Designing a minibinder for a Flavicella Crp/Fnr family transcriptional regulator

The target was a Crp/Fnr family transcriptional regulator from Flavicella, possibly a single domain of it.

Target sequence: MNELYIFMNNISPLSETSYNIYMDMCKNKTFKAGTILTEIDTVPEYLYFIKTGVARSFSVTEKGVEYIRSLVSTNNILAATEALITKQPSKVACQCLTDCDVIVVDYNLLTQKCKENIEIAGWYTKILELHYMNSQKINTELLTMNATQRYLILQKRIPNIDNLINQYHIASRLGITPIQLSRIRKKLYSK

Starting binder: MTELEFAIENAKFQLKAIEDALKEIEEKGGASDEDLEDLEFFVSPFIGDVEKVKEAAERERRERQ

Predicted starting complex, target first:
């Protein structure tokens, strides 16, 4: 009946009443590939739950070089989290890389509902814990694995990624150059 | 991103890989067998990406009529 309710309830128990309160503050939207959801140097208001598609968060160096901070797909949250919490201009942009179906959540309303409803607060706490653990896992991978291993893991996390987004974004997420990614692909697929 | 824009960016990515491979050969004054294998492997996807650019451009022209 309600796949989103089942998904959320498995993370942290929610009564149907609490789920409906949560959904009343959310908006379902679709965005075209390339859409900027959060701009650098703006104060963000929203966080985004990706139902379908692939999106990224990225920062830009003083020299204008983009770094992908994360690639986010189905059933994951995308946000300029620090800027949301601090109410400061974001150092991070969020952008759809494919067409995306998204649930848009007003951050201030979410935090207000967390104060009023322990089940919503519990669910949001678990989401933050999962996000933190995932970030630590990615950091460990960068420190302990080579680019080939990280590429294979990325392909498992986002099936068919090579056909969904440009190779530039994959190389950026892996921290490697076009020739380095091309050599990895050669070794994996030519023999 | 449109189908055409997607195809162009992929073509540019592969072209950069080919360019860098040639630059490495130039800088070291010669090509190993592996360098030549890299070039051969990189060119085929680039040709495919260019074909996708042509196909996307043709579709875009038809849809504008």
């Amino acid at each position: 009946m309600n796949e989103l309710y089942i998904f959320m309830n498995n993370i942290s128990p929610l009564s149907e009443t609490s789920y409906n309160i949560y959904m009343d503050m959310c908006k379902n939207k679709t965005f075209k590939a390339g859409t900027i959801l959060t701009e650098i140097d703006t104060v963000p208001e929203y966080l985004y739950f990706i139902k379908t598609g692939v999106a990224r968060s990225f920062s830009v160096t003083e020299k204008g070089v983009e770094y992908i901070r994360s690639l986010v797909s189905t059933n994951n949250i995308l946000a300029a989290t620090e800027a949301l919490i601090t109410k400061q201009p974001s150092k991070v942009a969020c952008q759809c890389l494919t067409d995306c179906d998204v649930i848009v959540v007003d951050y201030n309303l979410l935090t207000q509902k967390c104060k009023e409803n322990i089940e919503i607060a519990g669910w949001y706490t678990k989401i933050l814990e999962l996000h933190y653990m995932n970030s630590q896992k990615i950091n460990t991978e960068l420190l302990t694995m080579n680019a080939t291993q990280r590429y294979l893991i990325l392909q498992k996390r986002i099936p068919n990624i090579d056909n969904l987004i440009n190779q530039y974004h994959i190389a950026s997420r892996l921290g490697i150059t076009p020739i380095q990614l091309s050599r990895i692909r050669k070794k994996l697929y030519s023999k | 991103m449109t189908e055409l824009e997607f195809a162009i960016e992929n073509a540019k990515f592969q072209l950069k890989a080919i360019e860098d491979a040639l630059k490495e050969i130039e800088e070291k004054g010669g090509a190993s067998d592996e360098d030549l294998e890299d070039l051969e492997f990189f060119v085929s996807p680039f040709i495919g990406d260019v074909e996708k650019v042509k196909e996307a451009a043709e579709r875009e022209r038809r849809e504008r009529q």

All structures and binding changes here came from a computational model that scored predicted interfaces, and none was measured.

Step 1. We began by changing Phe41 to Tyr in the binder's second helix, where the ring lay against the target's Arg185, Lys186 and Ser190. The variant scored level with the parent sequence, which we kept. Tyrosine touched the same residues, so its hydroxyl apparently added little.

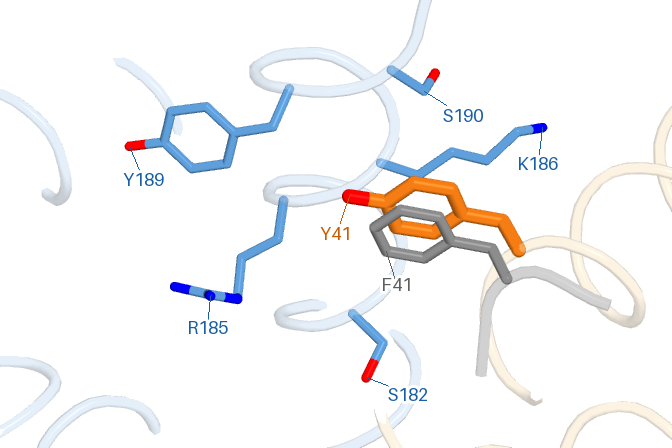
Phe41 to Tyr near the target's Arg185, Lys186 and Ser190, with the old side chain gray, the new one orange and target residues blue. Throughout, dashed lines are the polar contacts of just the one model drawn; the text goes by what most predictions agree on, which may be fewer bonds.

Step 2. In the same helix, Asp38 formed salt bridges with the target's Arg183 and Lys186, and we changed it to Arg. By the model, this design was less likely to bind. It could not be placed reliably on the target, probably because a positive charge now faced positive neighbors.

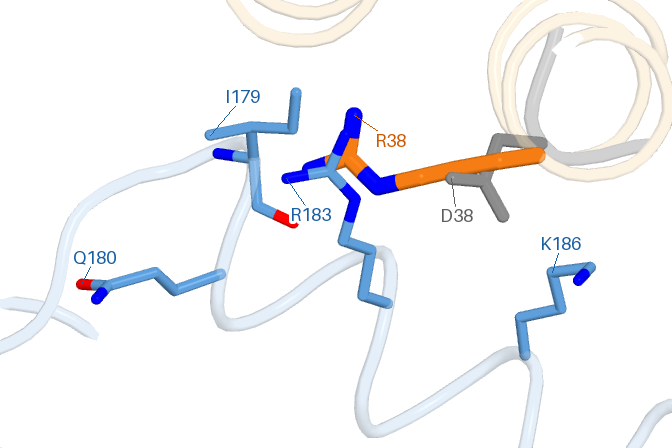
Asp38 to Arg, overlaid on the earlier pose, near the target's Arg183 and Lys186.

Step 3. Next came Glu9 to Arg in the first helix, where the glutamate only grazed the target's Asn166. The result was inferior by the score, and its position on the target was uncertain. So faint a contact did not explain the loss, although the reversed charge may have mattered.

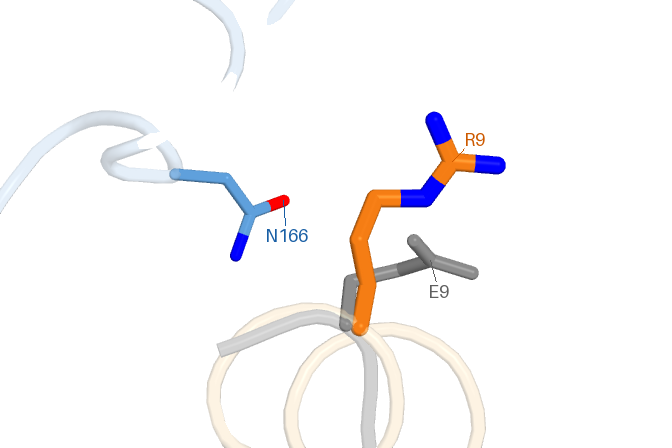
Glu9 to Arg, overlaid on the earlier pose, beside the target's Asn166.

Step 4. We combined Phe6 to Tyr, Phe13 to Ser and Phe41 to Met. Phe6 rested on the target's Leu164, Ile165 and Asn166, Phe13 on its Gln167, Tyr168, Ala171, Pro178 and Leu181, and Phe41 on the patch around its Lys186. This design scored far below the parent sequence, with no dependable binding arrangement. Losing aromatic surface was a plausible cause, but no single mutation could be blamed.

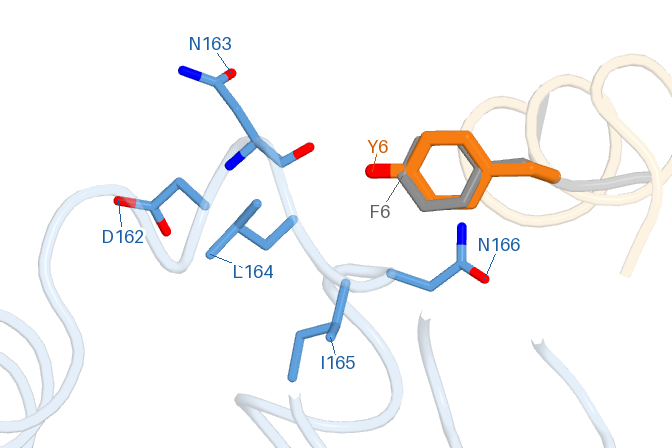
Phe6 to Tyr, overlaid on the earlier pose, near the target's Leu164, Ile165 and Asn166.

Step 5. We changed Asp49 to Tyr at a second-helix position that had no consistent contact with the target. The model judged this design more likely to bind, and it became the parent sequence. Tyr49 only brushed the target's Gln167, but the binder's Gln14 gained a hydrogen bond to Ser182 and its Ala17 reached Ile179. The benefit may therefore have come from a small resettling of the interface.

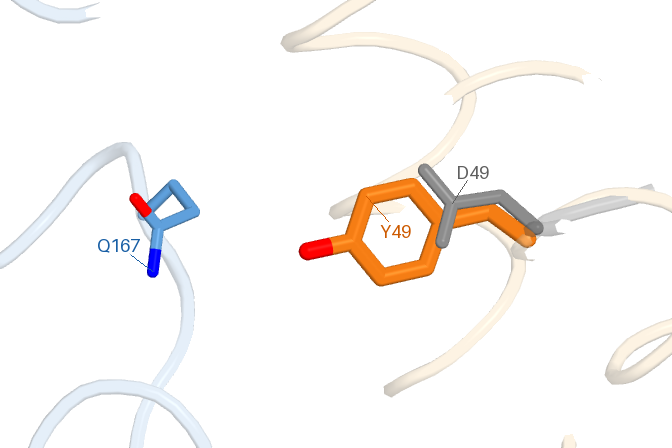
Asp49 to Tyr beside the target's Gln167.

Step 6. On this background we repeated Glu9 to Arg, the glutamate now lightly touching the target's Asn166 and Tyr168. It scored below the parent sequence, even though the arginine leaned on both residues and hydrogen-bonded to Tyr168. The added contacts did not account for that. Together with step 3, it suggested that positive charge was unwelcome at this position.

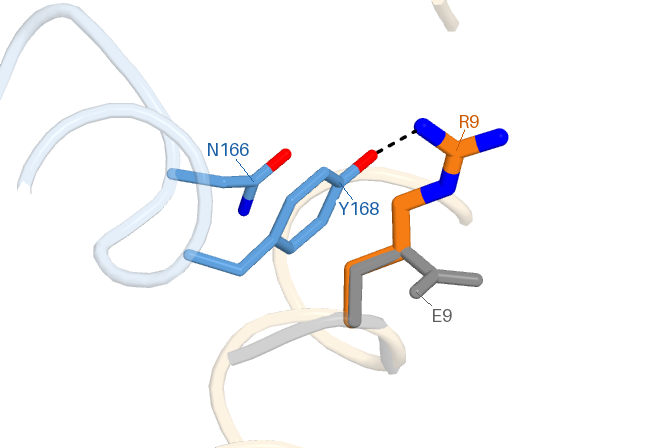
Glu9 to Arg near the target's Asn166 and Tyr168.

Step 7. Ala17, in the first helix, sat against the target's Pro178 and Ile179, and we changed it to Leu. By the score, the variant was far inferior, and the model could not settle on a placement. Leucine suited these nonpolar neighbors chemically, but there was probably too little room for it.

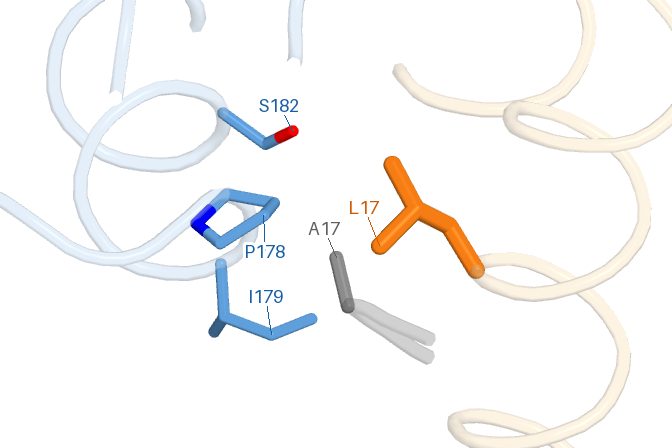
Ala17 to Leu near the target's Pro178, Ile179 and Ser182.

Step 8. We made Asn10 to Glu, Glu24 to Leu and Phe41 to Tyr together. Asn10 hydrogen-bonded to the target's Asn166 and the backbone of Gln167, Glu24 paired with its Arg183, and Phe41 lay along its Arg185, Lys186 and Ser190. The combination scored above the parent sequence, and all three mutations were carried forward. Glu10 kept those hydrogen bonds and added one to Gln167, as did the binder's Tyr49. Leu24 gave up the salt bridge and just skimmed Ile179 and Arg183, while Tyr41 stayed on Lys186 and Ser190. The richer bonding around Gln167 may have helped, but the credit could not be divided.

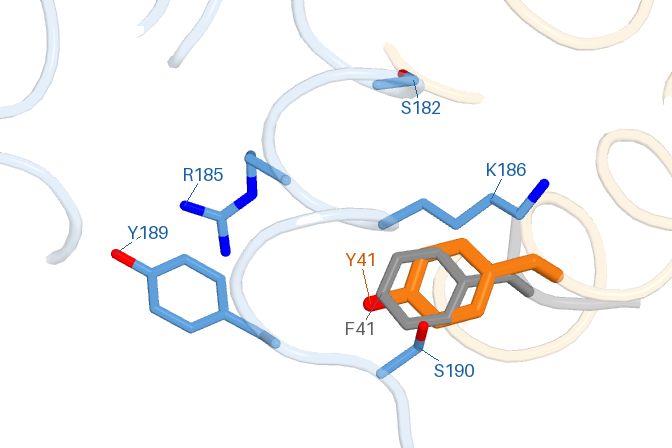
Phe41 to Tyr near the target's Arg185, Lys186 and Ser190.

Step 9. We then tried Phe6 to His. The phenylalanine covered the target's loop from Leu164 to Asn166, with a backbone hydrogen bond to Asn166. The model rated this variant far less likely to bind and gave it no trustworthy position. A smaller, more polar ring probably made a poor partner for that partly hydrophobic loop.

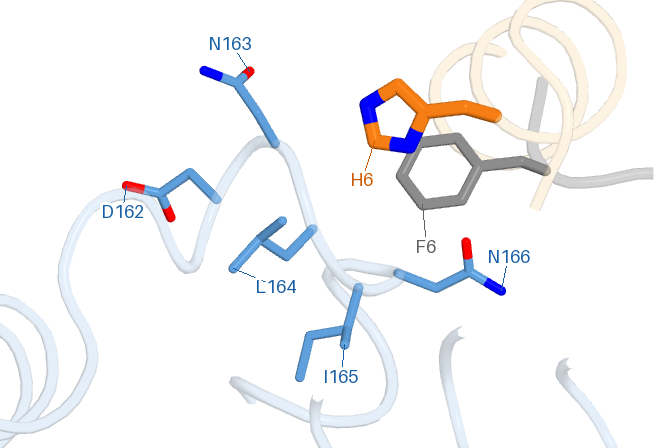
Phe6 to His near the target's Leu164, Ile165 and Asn166.

Step 10. In the second helix, Phe42 pressed against the target's Ile179, Ser182 and Arg183, and we changed it to Leu. The design fell far below the parent sequence in score. Leucine reached only Ile179, and the binder's Gln14 and Tyr49 lost their hydrogen bonds to the target. The broad, flat ring had apparently supported contacts beyond its own.

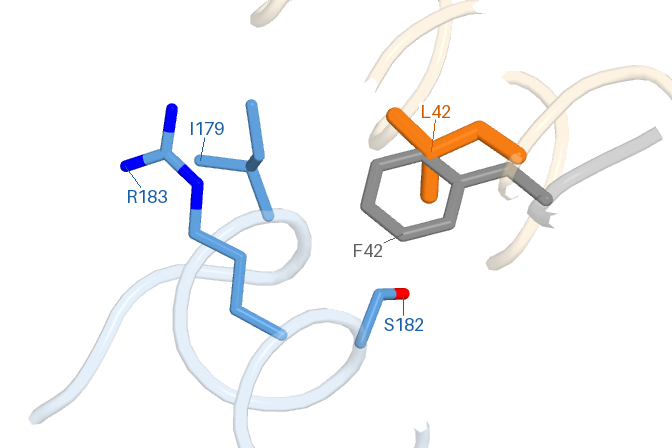
Phe42 to Leu near the target's Ile179, Ser182 and Arg183.

Step 11. The next mutation was Phe13 to Lys, replacing the ring that lay among the target's Gln167, Tyr168, Ala171, Pro178 and Leu181. It proved superior by the score and became the parent sequence. The binder shifted on the target, and Lys13 formed a salt bridge with Glu66 while lying along Tyr168 and His169, despite the like charge of Arg56 nearby. The binder's Phe6 left Ile165 and Asn166 for Ala33, Gly34 and Gln95. The gain probably reflected this whole new arrangement, including the salt bridge.

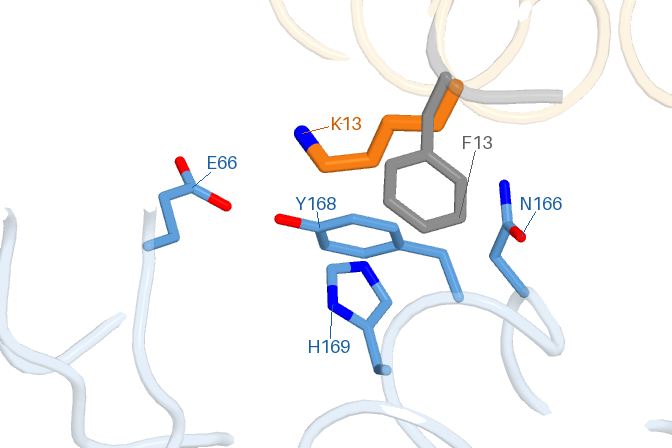
Phe13 to Lys, with the old binder overlaid on the new pose, near the target's Glu66, Tyr168 and His169.

Step 12. After the shift, Phe42 sat against the target's Gln167, Pro178 and Ile179, and we changed it to Tyr. That left the design much less likely to bind, by the model. Tyrosine stayed on Pro178 and hydrogen-bonded to its backbone, but lost Gln167 and Ile179. Accommodating the hydroxyl seemed to pull the ring out of its seat.

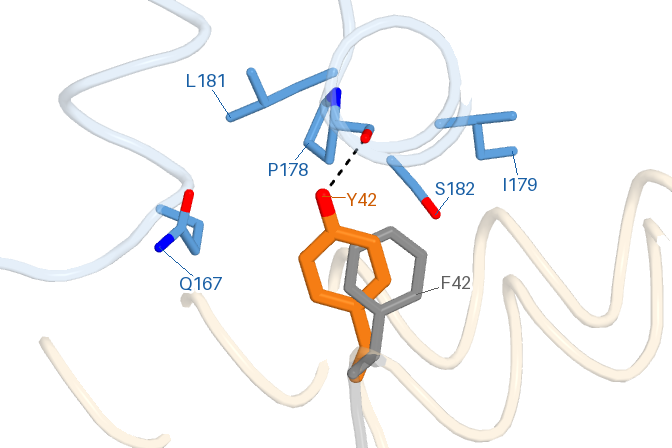
Phe42 to Tyr near the target's Gln167, Pro178 and Ile179.

Step 13. We combined Glu10 to Tyr, Phe42 to Leu and Tyr49 to Ser. Glu10 hydrogen-bonded to the target's His169 and, through a backbone bond, Asn166. Phe42 occupied its site by Pro178, and Tyr49 rested on Asn166. The variant scored far below the parent sequence and had no clear placement. Leu42 had already been costly alone, in the earlier pose, so this said little about the other two mutations.

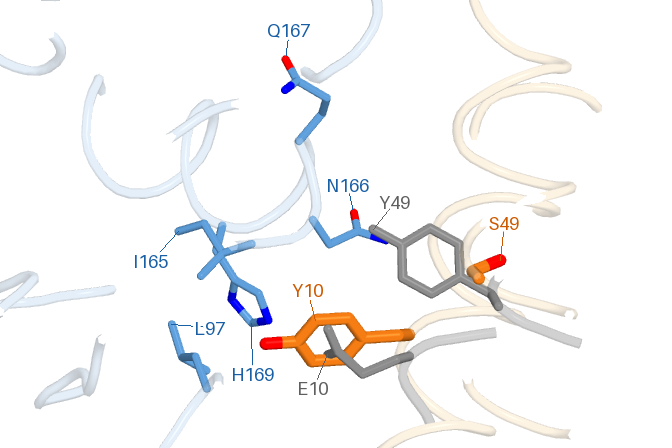
Glu10 to Tyr and Tyr49 to Ser near the target's Asn166, Gln167 and His169.

Step 14. Asp35, in the second helix, made a salt bridge with the target's Arg183, and we changed it to Leu. By the score, this was inferior to the parent sequence. Leu35 hardly reached the arginine, and a new contact between the binder's Leu24 and the target's Ile179 apparently could not replace the charge pairing.

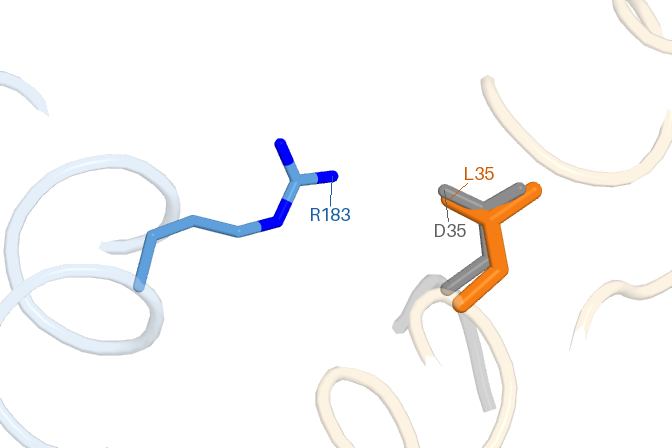
Asp35 to Leu beside the target's Arg183.

Step 15. We tried Phe42 to Ile, again replacing the ring against the target's Gln167, Pro178 and Ile179. The model found binding far less likely. Of these, isoleucine held only Ile179. The binder's Ala17, Ala21 and Leu24 gained nonpolar contacts, but its Glu34 lost Arg183 and its Asp38 lost a hydrogen bond to Ser182. As with leucine, hydrophobicity without the ring's shape seemed insufficient.

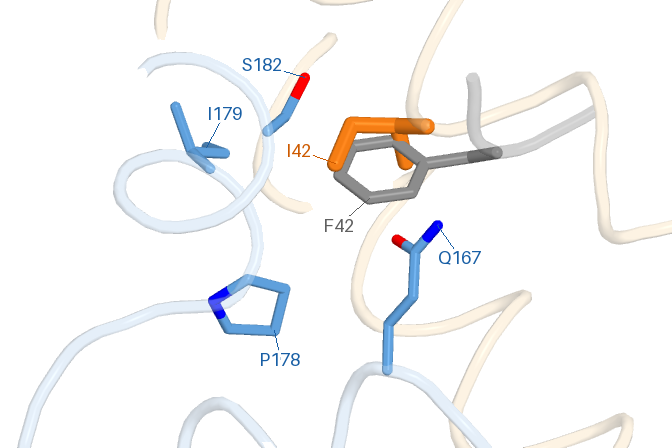
Phe42 to Ile near the target's Gln167, Pro178 and Ile179.

Step 16. We made Glu10 to Ser, Asp35 to Asn and Phe42 to Met together. The old residues engaged, respectively, the target's Asn166 and His169, its Arg183, and its patch around Pro178. This design scored far below the parent sequence, and its placement was unresolved. Removing acidic groups and the ring at once probably weakened several anchors, though their shares were unknown.

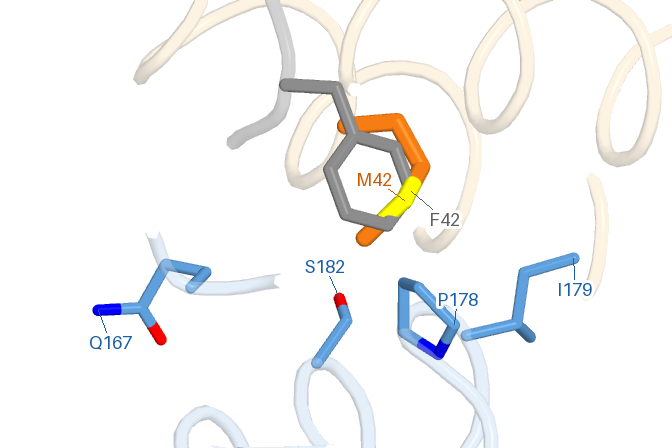
Phe42 to Met near the target's Gln167, Pro178 and Ile179.

Step 17. We changed Glu34 to Ile in the second helix, where the glutamate lay against the target's Arg183 and formed a salt bridge with it. The variant was less likely to bind, by the model. Isoleucine still touched the arginine, and the binder's Phe42 gained Ser182, so the missing charge was the likely cause.

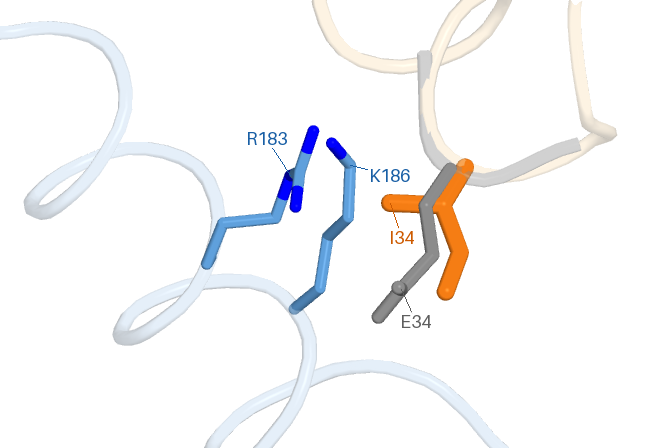
Glu34 to Ile near the target's Arg183 and Lys186.

The best design was the one from step 11, carrying Asn10 to Glu, Phe13 to Lys, Glu24 to Leu, Phe41 to Tyr and Asp49 to Tyr. It scored far above the starting binder, and its interface was predicted with confidence.

Final binder: MTELEFAIEEAKKQLKAIEDALKLIEEKGGASDEDLEDLEYFVSPFIGYVEKVKEAAERERRERQ

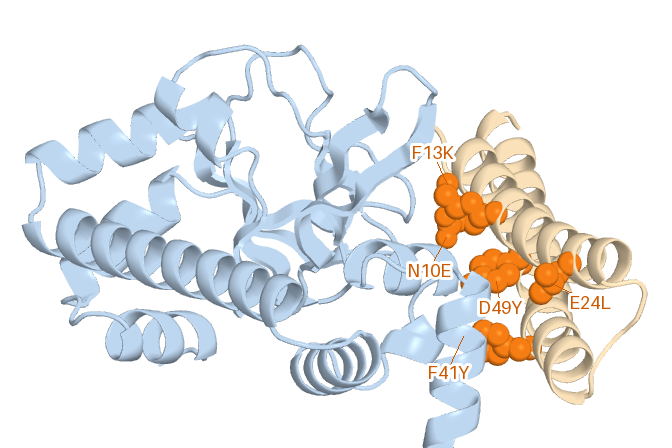
The whole final complex, with the target pale blue, the binder pale orange and side chains that differ from the start as orange spheres.

For this target, the predictions favored a binder with phenylalanine at position 42, seated against the target's Gln167, Pro178 and Ile179, and acidic residues at 34, 35 and 38 around its Arg183. On the first helix, they favored Lys13 reaching the target's Glu66, along with Glu10 and Gln14 hydrogen-bonding to its His169 and Gln167. Aromatic rings completed the interface, with Phe6 by the target's Ala33, Gly34, Gln95 and Leu97, Tyr41 by its Gln167, Ser182 and Arg185, and Tyr49 on its Asn166. Glu10, Gln14 and Tyr41 were never shown individually to help.

The predictions disfavored replacing Phe42, even with tyrosine, and trading the acids at binder positions 34 or 35 for hydrophobic residues. In the earlier pose, they also disfavored arginine at 9 or 38, histidine at 6 and a bulky leucine at 17.